A tyrosine lies exposed among phenylalanines on the beta sheet of the target, cold shock protein CspA from Pseudomonadota. An 83-residue helical minibinder is modelled against this aromatic face and the loops around it.

Target sequence: MRESGVVRAFDPLKGYGFIRREKGKDVFFFYSEISEEDRLLYVGDIVSFVVEIKPKGPSALDVRREGRLFI

Starting binder: MNKEERIDLYVEMIKEEGKKIKNKKVAKELVDDAKEMADFLKEGFFTIEEEIKNLEQVLGDEKDENKKLIIRIWIMVLKEVAQ

In silico complex, binder last:
């Protein structure tokens, strides 16, 4: 099931970031999990993703940009 | 060599690679970001193998030659300590 959230942090050089959800822990994501067409994410972008639970906590798969809070 | 020892070795090897880089800003970025990456590795956010695969994707899309150099060095050293 897909969830939605807002990119809280992203560094495209180090290749990872975090998504803030309305409920629950922030979700880790790798650059490589971002849809090819959306690979330039910015803090504040609205994204959809699938959550995978890892021992450290939730991680995102198939991250897609759905919009931005600020135009 | 246990997981933490491998991660510490990675940081030390990155520091040595940084000494070879003439551009001090590039060397600092190489080392500082490697230390953050090491913290995430120790905390278990990802494995060395997962980060290598991820960085290969970042490298494939990167166009800046200084950033490519940094990423190539990270990958090289990560592969070395993964053995």
């Amino acid at each position: 099931m897909r969830e939605s959230g807002v990119v809280r942090a992203f560094d495209p050089l180090k290749g990872y970031g975090f998504i803030r959800r309305e409920k629950g822990k922030d979700v880790f994501f790798f650059y490589s999990e971002i849809s090819e067409e959306d690979r330039l994410l910015y803090v504040g972008d609205i994204v959809s993703f699938v959550v995978e639970i890892k021992p450290k906590g939730p991680s995102a798969l198939d991250v897609r940009r759905e919009g931005r809070l600020f135009i | 060599m246990n997981k933490e020892e491998r991660i510490d070795l990675y940081v030390e090897m990155i520091k040595e690679e940084g000494k070879k880089i003439k551009n001090k800003k590039v060397a600092k970025e190489l080392v500082d970001d490697a230390k953050e990456m090491a913290d995430f590795l120790k905390e278990g956010f990802f494995t060395i193998e997962e980060e290598i695969k991820n960085l290969e994707q970042v490298l494939g899309d990167e166009k800046d030659e200084n950033k490519k150099l940094i990423i190539r060095i990270w990958i090289m050293v990560l592969k070395e300590v993964a053995q």

All structures and binding effects described here are computed, and none is measured. Each candidate makes substitutions in the reference, the best binder so far, which at first is the starting design.

## Candidate 1: positions 36 and 50

With glutamine in place of Glu36 and methionine in place of Glu50, the binder underperforms the reference by far in silico. On helix 2, Gln36 trades a salt bridge to the target's Lys14 for a hydrogen bond. On helix 3, Met50 still touches target Phe30 but cannot pair with target Lys54. Losing charges that face lysines probably hurts, though the two effects cannot be separated.

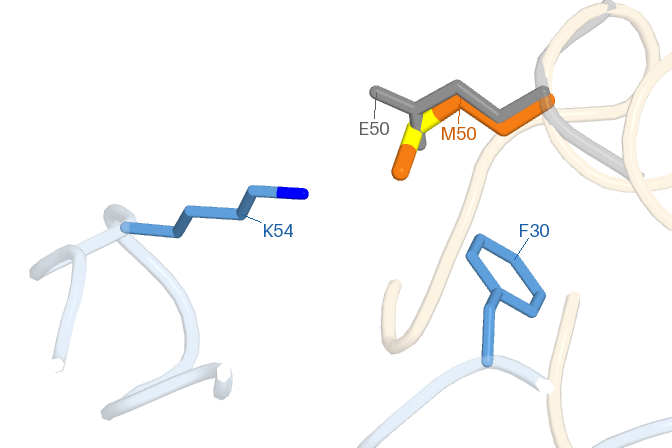
Methionine in place of Glu50 beside target Phe30 and Lys54, with the old side chain gray, the new one orange and target residues blue. Here and below, any dashes link polar atoms that lie close in one sampled model; the text goes by what most predictions agree on, which may be fewer bonds.

## Candidate 2: position 67

Phenylalanine in place of Lys67 underperforms heavily in silico. Both side chains reach from helix 4 to the target's Leu13, so the contacts do not explain the drop.

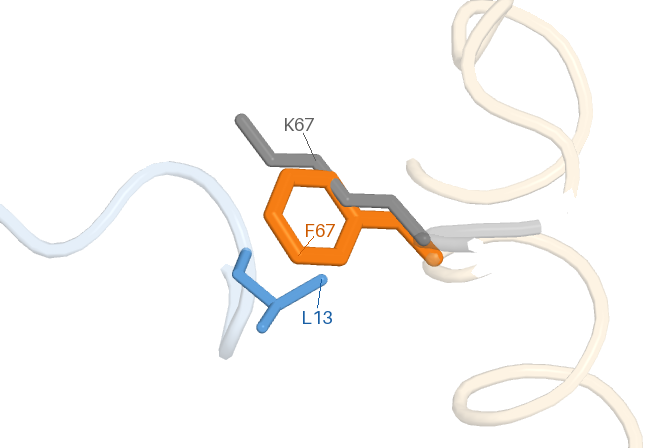
Phenylalanine in place of Lys67, near target Leu13.

## Candidate 3: positions 46 and 58

Leucine in place of Phe46, together with aspartate in place of Val58, greatly underperforms in silico. In the reference, Phe46 extends from a binder loop onto the target's Tyr16, Phe28 and Phe30, while Val58 meets target Tyr31. The candidate cannot be placed reliably, so its contacts are unknown. Poorer packing or a charge against a ring could be responsible.

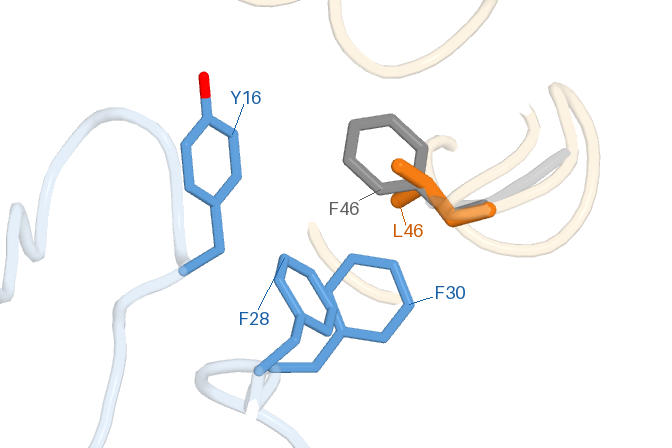
Leucine in place of Phe46, overlaid on the reference pose with target Tyr16, Phe28 and Phe30.

## Candidate 4: position 51

Glutamine in place of Glu51 outperforms the reference in silico. The glutamate, on helix 3, only grazes the target. Glutamine hydrogen-bonds to the backbone of target Lys14 and rests against target Tyr16, and the binder's Met37 gains contact with both. An amide can donate a hydrogen bond where a carboxylate cannot, which plausibly explains the gain. Gln51 is carried forward.

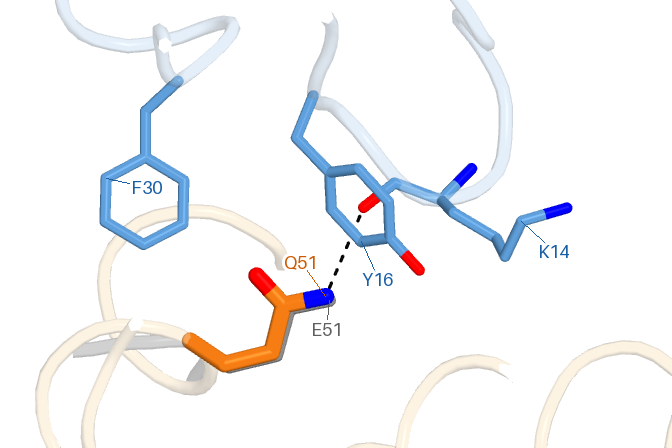
Glutamine in place of Glu51, with target Lys14, Tyr16 and Phe30.

## Candidate 5: positions 46 and 51

This candidate has valine in place of Phe46 and arginine in place of Gln51, and it underperforms by a wide margin in silico. Val46 keeps the target's Phe28 and Phe30 but misses its Tyr16. Arg51 retains the glutamine's contacts, yet the binder's Asp33 loses its salt bridge to target Lys14. The cause may be thinner packing, added positive charge near that lysine, or both.

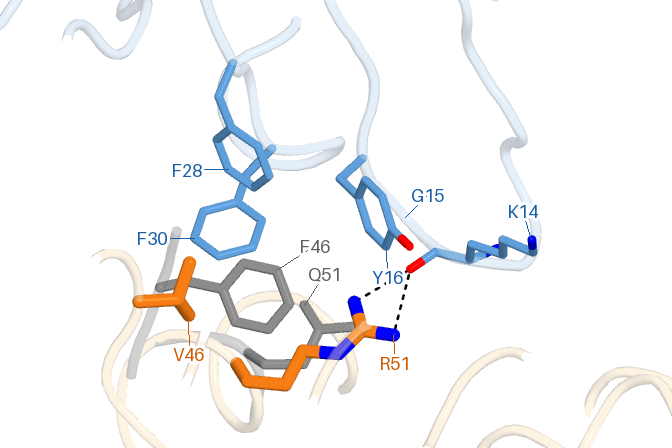
Arginine in place of Gln51 and valine in place of Phe46, with target Lys14, Gly15, Tyr16, Phe28 and Phe30.

## Candidate 6: positions 36 and 45

Given aspartate in place of Glu36 and tyrosine in place of Phe45, the binder outperforms the reference in silico. The shorter Asp36 keeps the salt bridge to target Lys14, while giving up packing there and a hydrogen bond to target Tyr16. In the loop, Tyr45 covers the target's Phe18, Phe28 and Lys56 as phenylalanine does. These contacts offer no clear reason for the gain. Both substitutions join the reference.

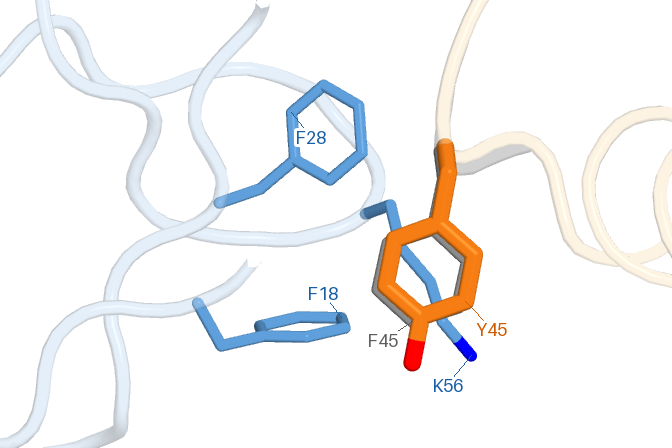
Tyrosine in place of Phe45, with target Phe18, Phe28 and Lys56.

## Candidate 7: position 46

Tyrosine in place of Phe46 underperforms in silico. The ring still meets the target's Tyr16, Phe28 and Phe30, but binder Gln51 slips off Tyr16, and binder Glu43 loses a salt bridge to target Lys56. The added hydroxyl may fit poorly in this largely nonpolar spot and disturb its neighbours.

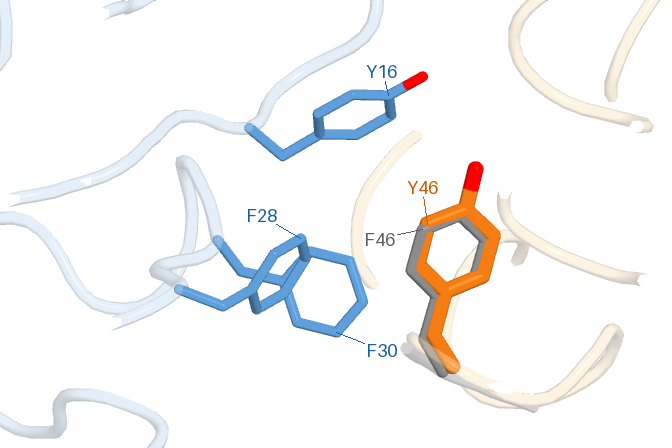
Tyrosine in place of Phe46, among target Tyr16, Phe28 and Phe30.

## Candidate 8: positions 40 and 54

Combining tyrosine in place of Phe40 with glycine in place of Asn54 gives a candidate that severely underperforms in silico. No trustworthy model of its complex emerges. In the reference, Phe40 lies on the target's Tyr16 and Phe18, and Asn54 hydrogen-bonds to the target backbone at Gly15, Tyr31 and Ser32. Glycine has no side chain for those bonds and tends to destabilize helices, making it a likely culprit, although the tyrosine may contribute.

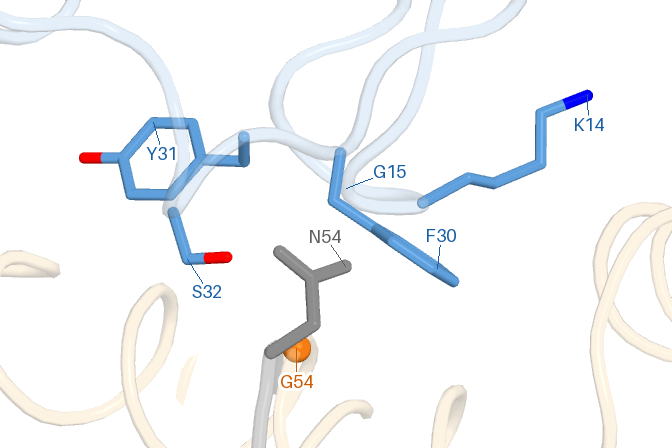
Glycine in place of Asn54, with target Lys14, Gly15, Phe30, Tyr31 and Ser32.

## Candidate 9: positions 43 and 46

With lysine in place of Glu43 and isoleucine in place of Phe46, the design underperforms in silico. Lys43 forfeits the salt bridge to target Lys56 and hardly reaches that like-charged residue. Ile46 holds the target's Phe28 and Phe30 but loses its Tyr16. Either loss could account for the result.

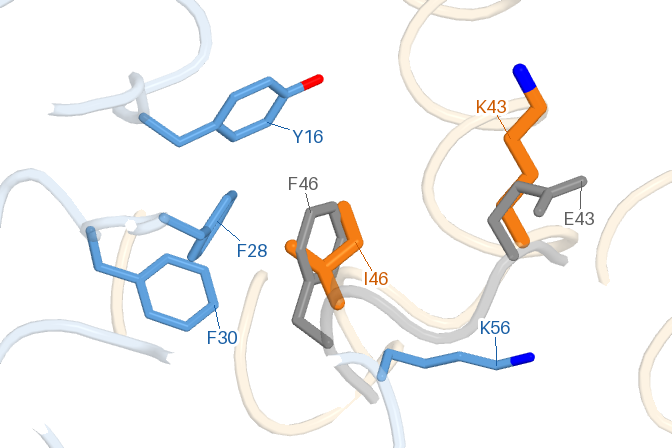
Isoleucine in place of Phe46 and lysine in place of Glu43, with target Tyr16, Phe28, Phe30 and Lys56.

## Candidate 10: positions 37 and 57

Isoleucine in place of Met37 and valine in place of Gln57 together outperform the reference in silico. Ile37 keeps the contacts with target Lys14 and Tyr16, and Val57 stays on the target's Tyr31 and Ser32 while leaving its Arg39. Nearby, binder Phe40 gains target Phe28, and binder Asp36 settles against target Lys14 as binder Leu55 withdraws. Compact, less flexible side chains may seat the helices better, but neither substitution can be credited alone. Both are kept.

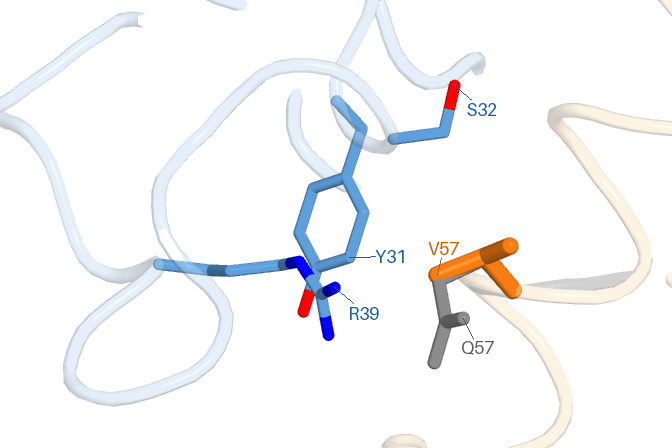
Valine in place of Gln57, with target Tyr31, Ser32 and Arg39.

## Candidate 11: position 46

Tryptophan in place of Phe46 underperforms sharply in silico. It touches the same target rings, but binder Ile37 loses target Tyr16 and binder Phe40 loses target Phe28. The bulky indole seems to make room for itself at the expense of the surrounding packing.

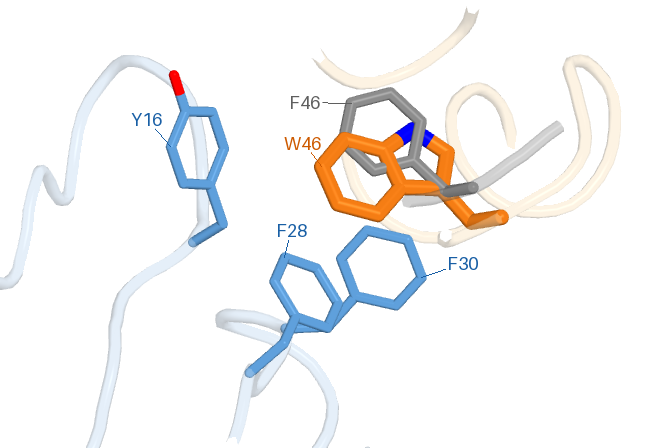
Tryptophan in place of Phe46, with target Tyr16, Phe28 and Phe30.

## Candidate 12: positions 46 and 51

A binder with serine in place of Phe46 and asparagine in place of Gln51 underperforms by far in silico. Ser46 reaches only target Phe30. Asn51, a methylene shorter than glutamine, loses both the backbone bond to target Lys14 and the contact with target Tyr16. New contacts form elsewhere, but apparently do not compensate.

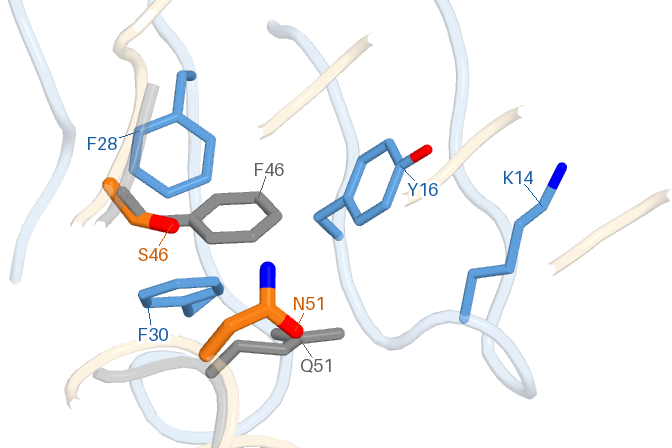
Serine in place of Phe46 and asparagine in place of Gln51, with target Lys14, Tyr16, Phe28 and Phe30.

## Candidate 13: position 40

Methionine in place of Phe40 roughly matches the reference in silico. It spans the same target residues, Tyr16, Phe18 and Phe28, although binder Ile37 parts from Tyr16. Nonpolar bulk may matter more here than a ring. The reference keeps Phe40.

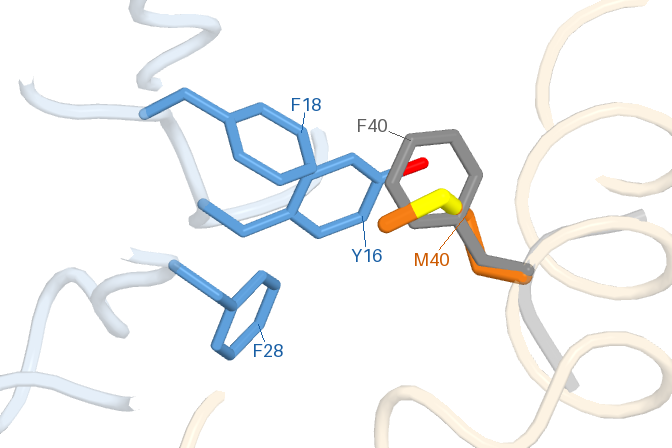
Methionine in place of Phe40, with target Tyr16, Phe18 and Phe28.

## Candidate 14: positions 55 and 61

Tyrosine in place of Leu55, paired with methionine in place of Asp61, greatly underperforms in silico. The modelled placement is too uncertain to show new contacts. In the reference, Asp61 hydrogen-bonds to target Tyr31 and forms a salt bridge with target Arg39, roles that methionine cannot fill. Leu55 only brushes the target, but a larger ring there might crowd the binder's own helices.

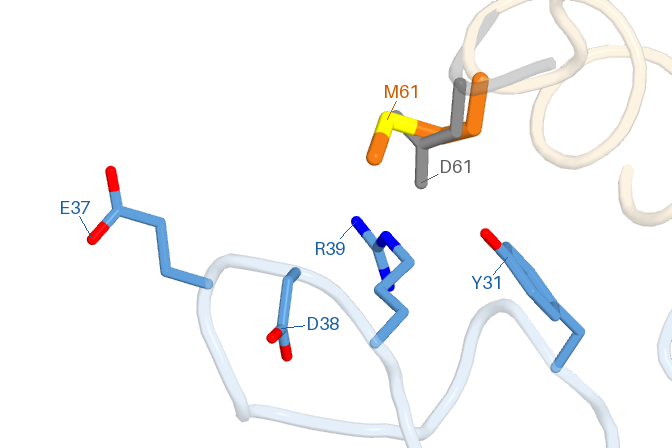
Methionine in place of Asp61, with target Tyr31, Glu37, Asp38 and Arg39.

## Candidate 15: position 45

Restoring phenylalanine in place of Tyr45 leaves the binder about level with the reference in silico. Contacts with the target's Phe18, Phe28 and Lys56 persist, so the hydroxyl appears dispensable. This hints that Asp36 drives the gain in candidate 6, though the surrounding sequence now differs. Tyr45 stays.

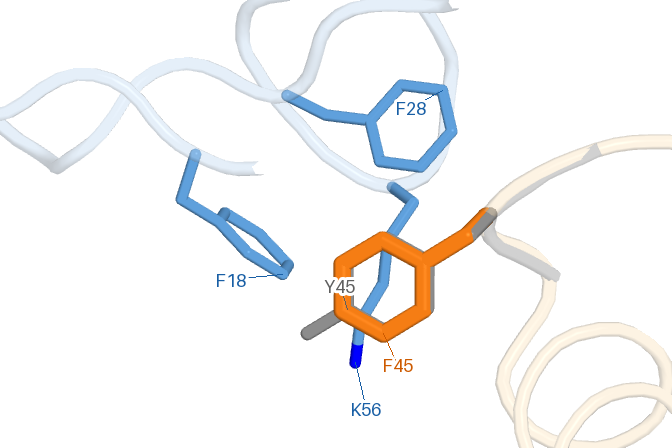
Phenylalanine in place of Tyr45, with target Phe18, Phe28 and Lys56.

## Candidate 16: position 46

Methionine in place of Phe46 performs about on a par with the reference in silico. It gives up the target's Phe28 but still bridges its Tyr16 and Phe30. A flexible nonpolar chain long enough to reach Tyr16, which valine and isoleucine miss, seems able to stand in for the ring. The reference is unchanged.

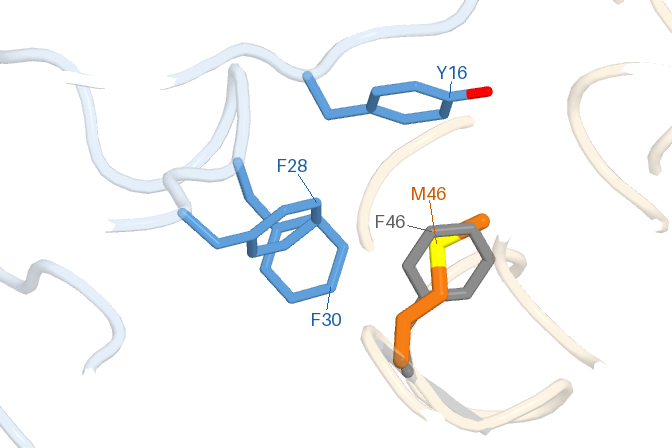
Methionine in place of Phe46, with target Tyr16, Phe28 and Phe30.

## What CspA asks of a binder

The best design overall is candidate 10, which carries Asp36, Ile37, Tyr45, Gln51 and Val57. It far outperforms the starting design in silico, and its interface is predicted with confidence.

Final binder: MNKEERIDLYVEMIKEEGKKIKNKKVAKELVDDAKDIADFLKEGYFTIEEQIKNLEVVLGDEKDENKKLIIRIWIMVLKEVAQ

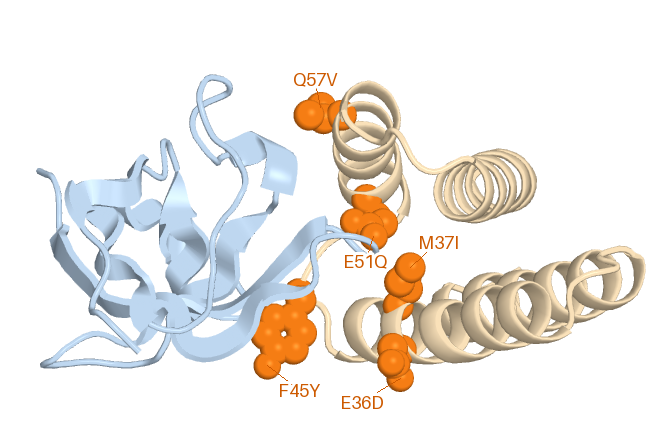
The final complex, with the target pale blue, the binder pale orange and side chains that differ from the start as orange spheres.

The predictions favor a hydrophobic cover for the target's aromatic sheet, built from binder positions 40, 45 and 46. Phenylalanine or methionine serves at 40 and 46, and phenylalanine or tyrosine at 45. Position 46 is selective: tyrosine does worse, tryptophan much worse, and leucine, isoleucine, valine and serine all lose, although each is tested only alongside another substitution.

Around this core, the favored binder uses the amides of Gln51 and Asn54 to hydrogen-bond to the target's backbone, and it benefits from branched nonpolar residues at 37 and 57, taken as a pair. Its acidic residues at 36, 43, 50 and 61 meet the target's Lys14, Lys56, Lys54 and Arg39, respectively. On the evidence of paired substitutions, the predictions discourage neutralizing or reversing those charges and replacing either amide. They also argue against phenylalanine in place of the binder's Lys67.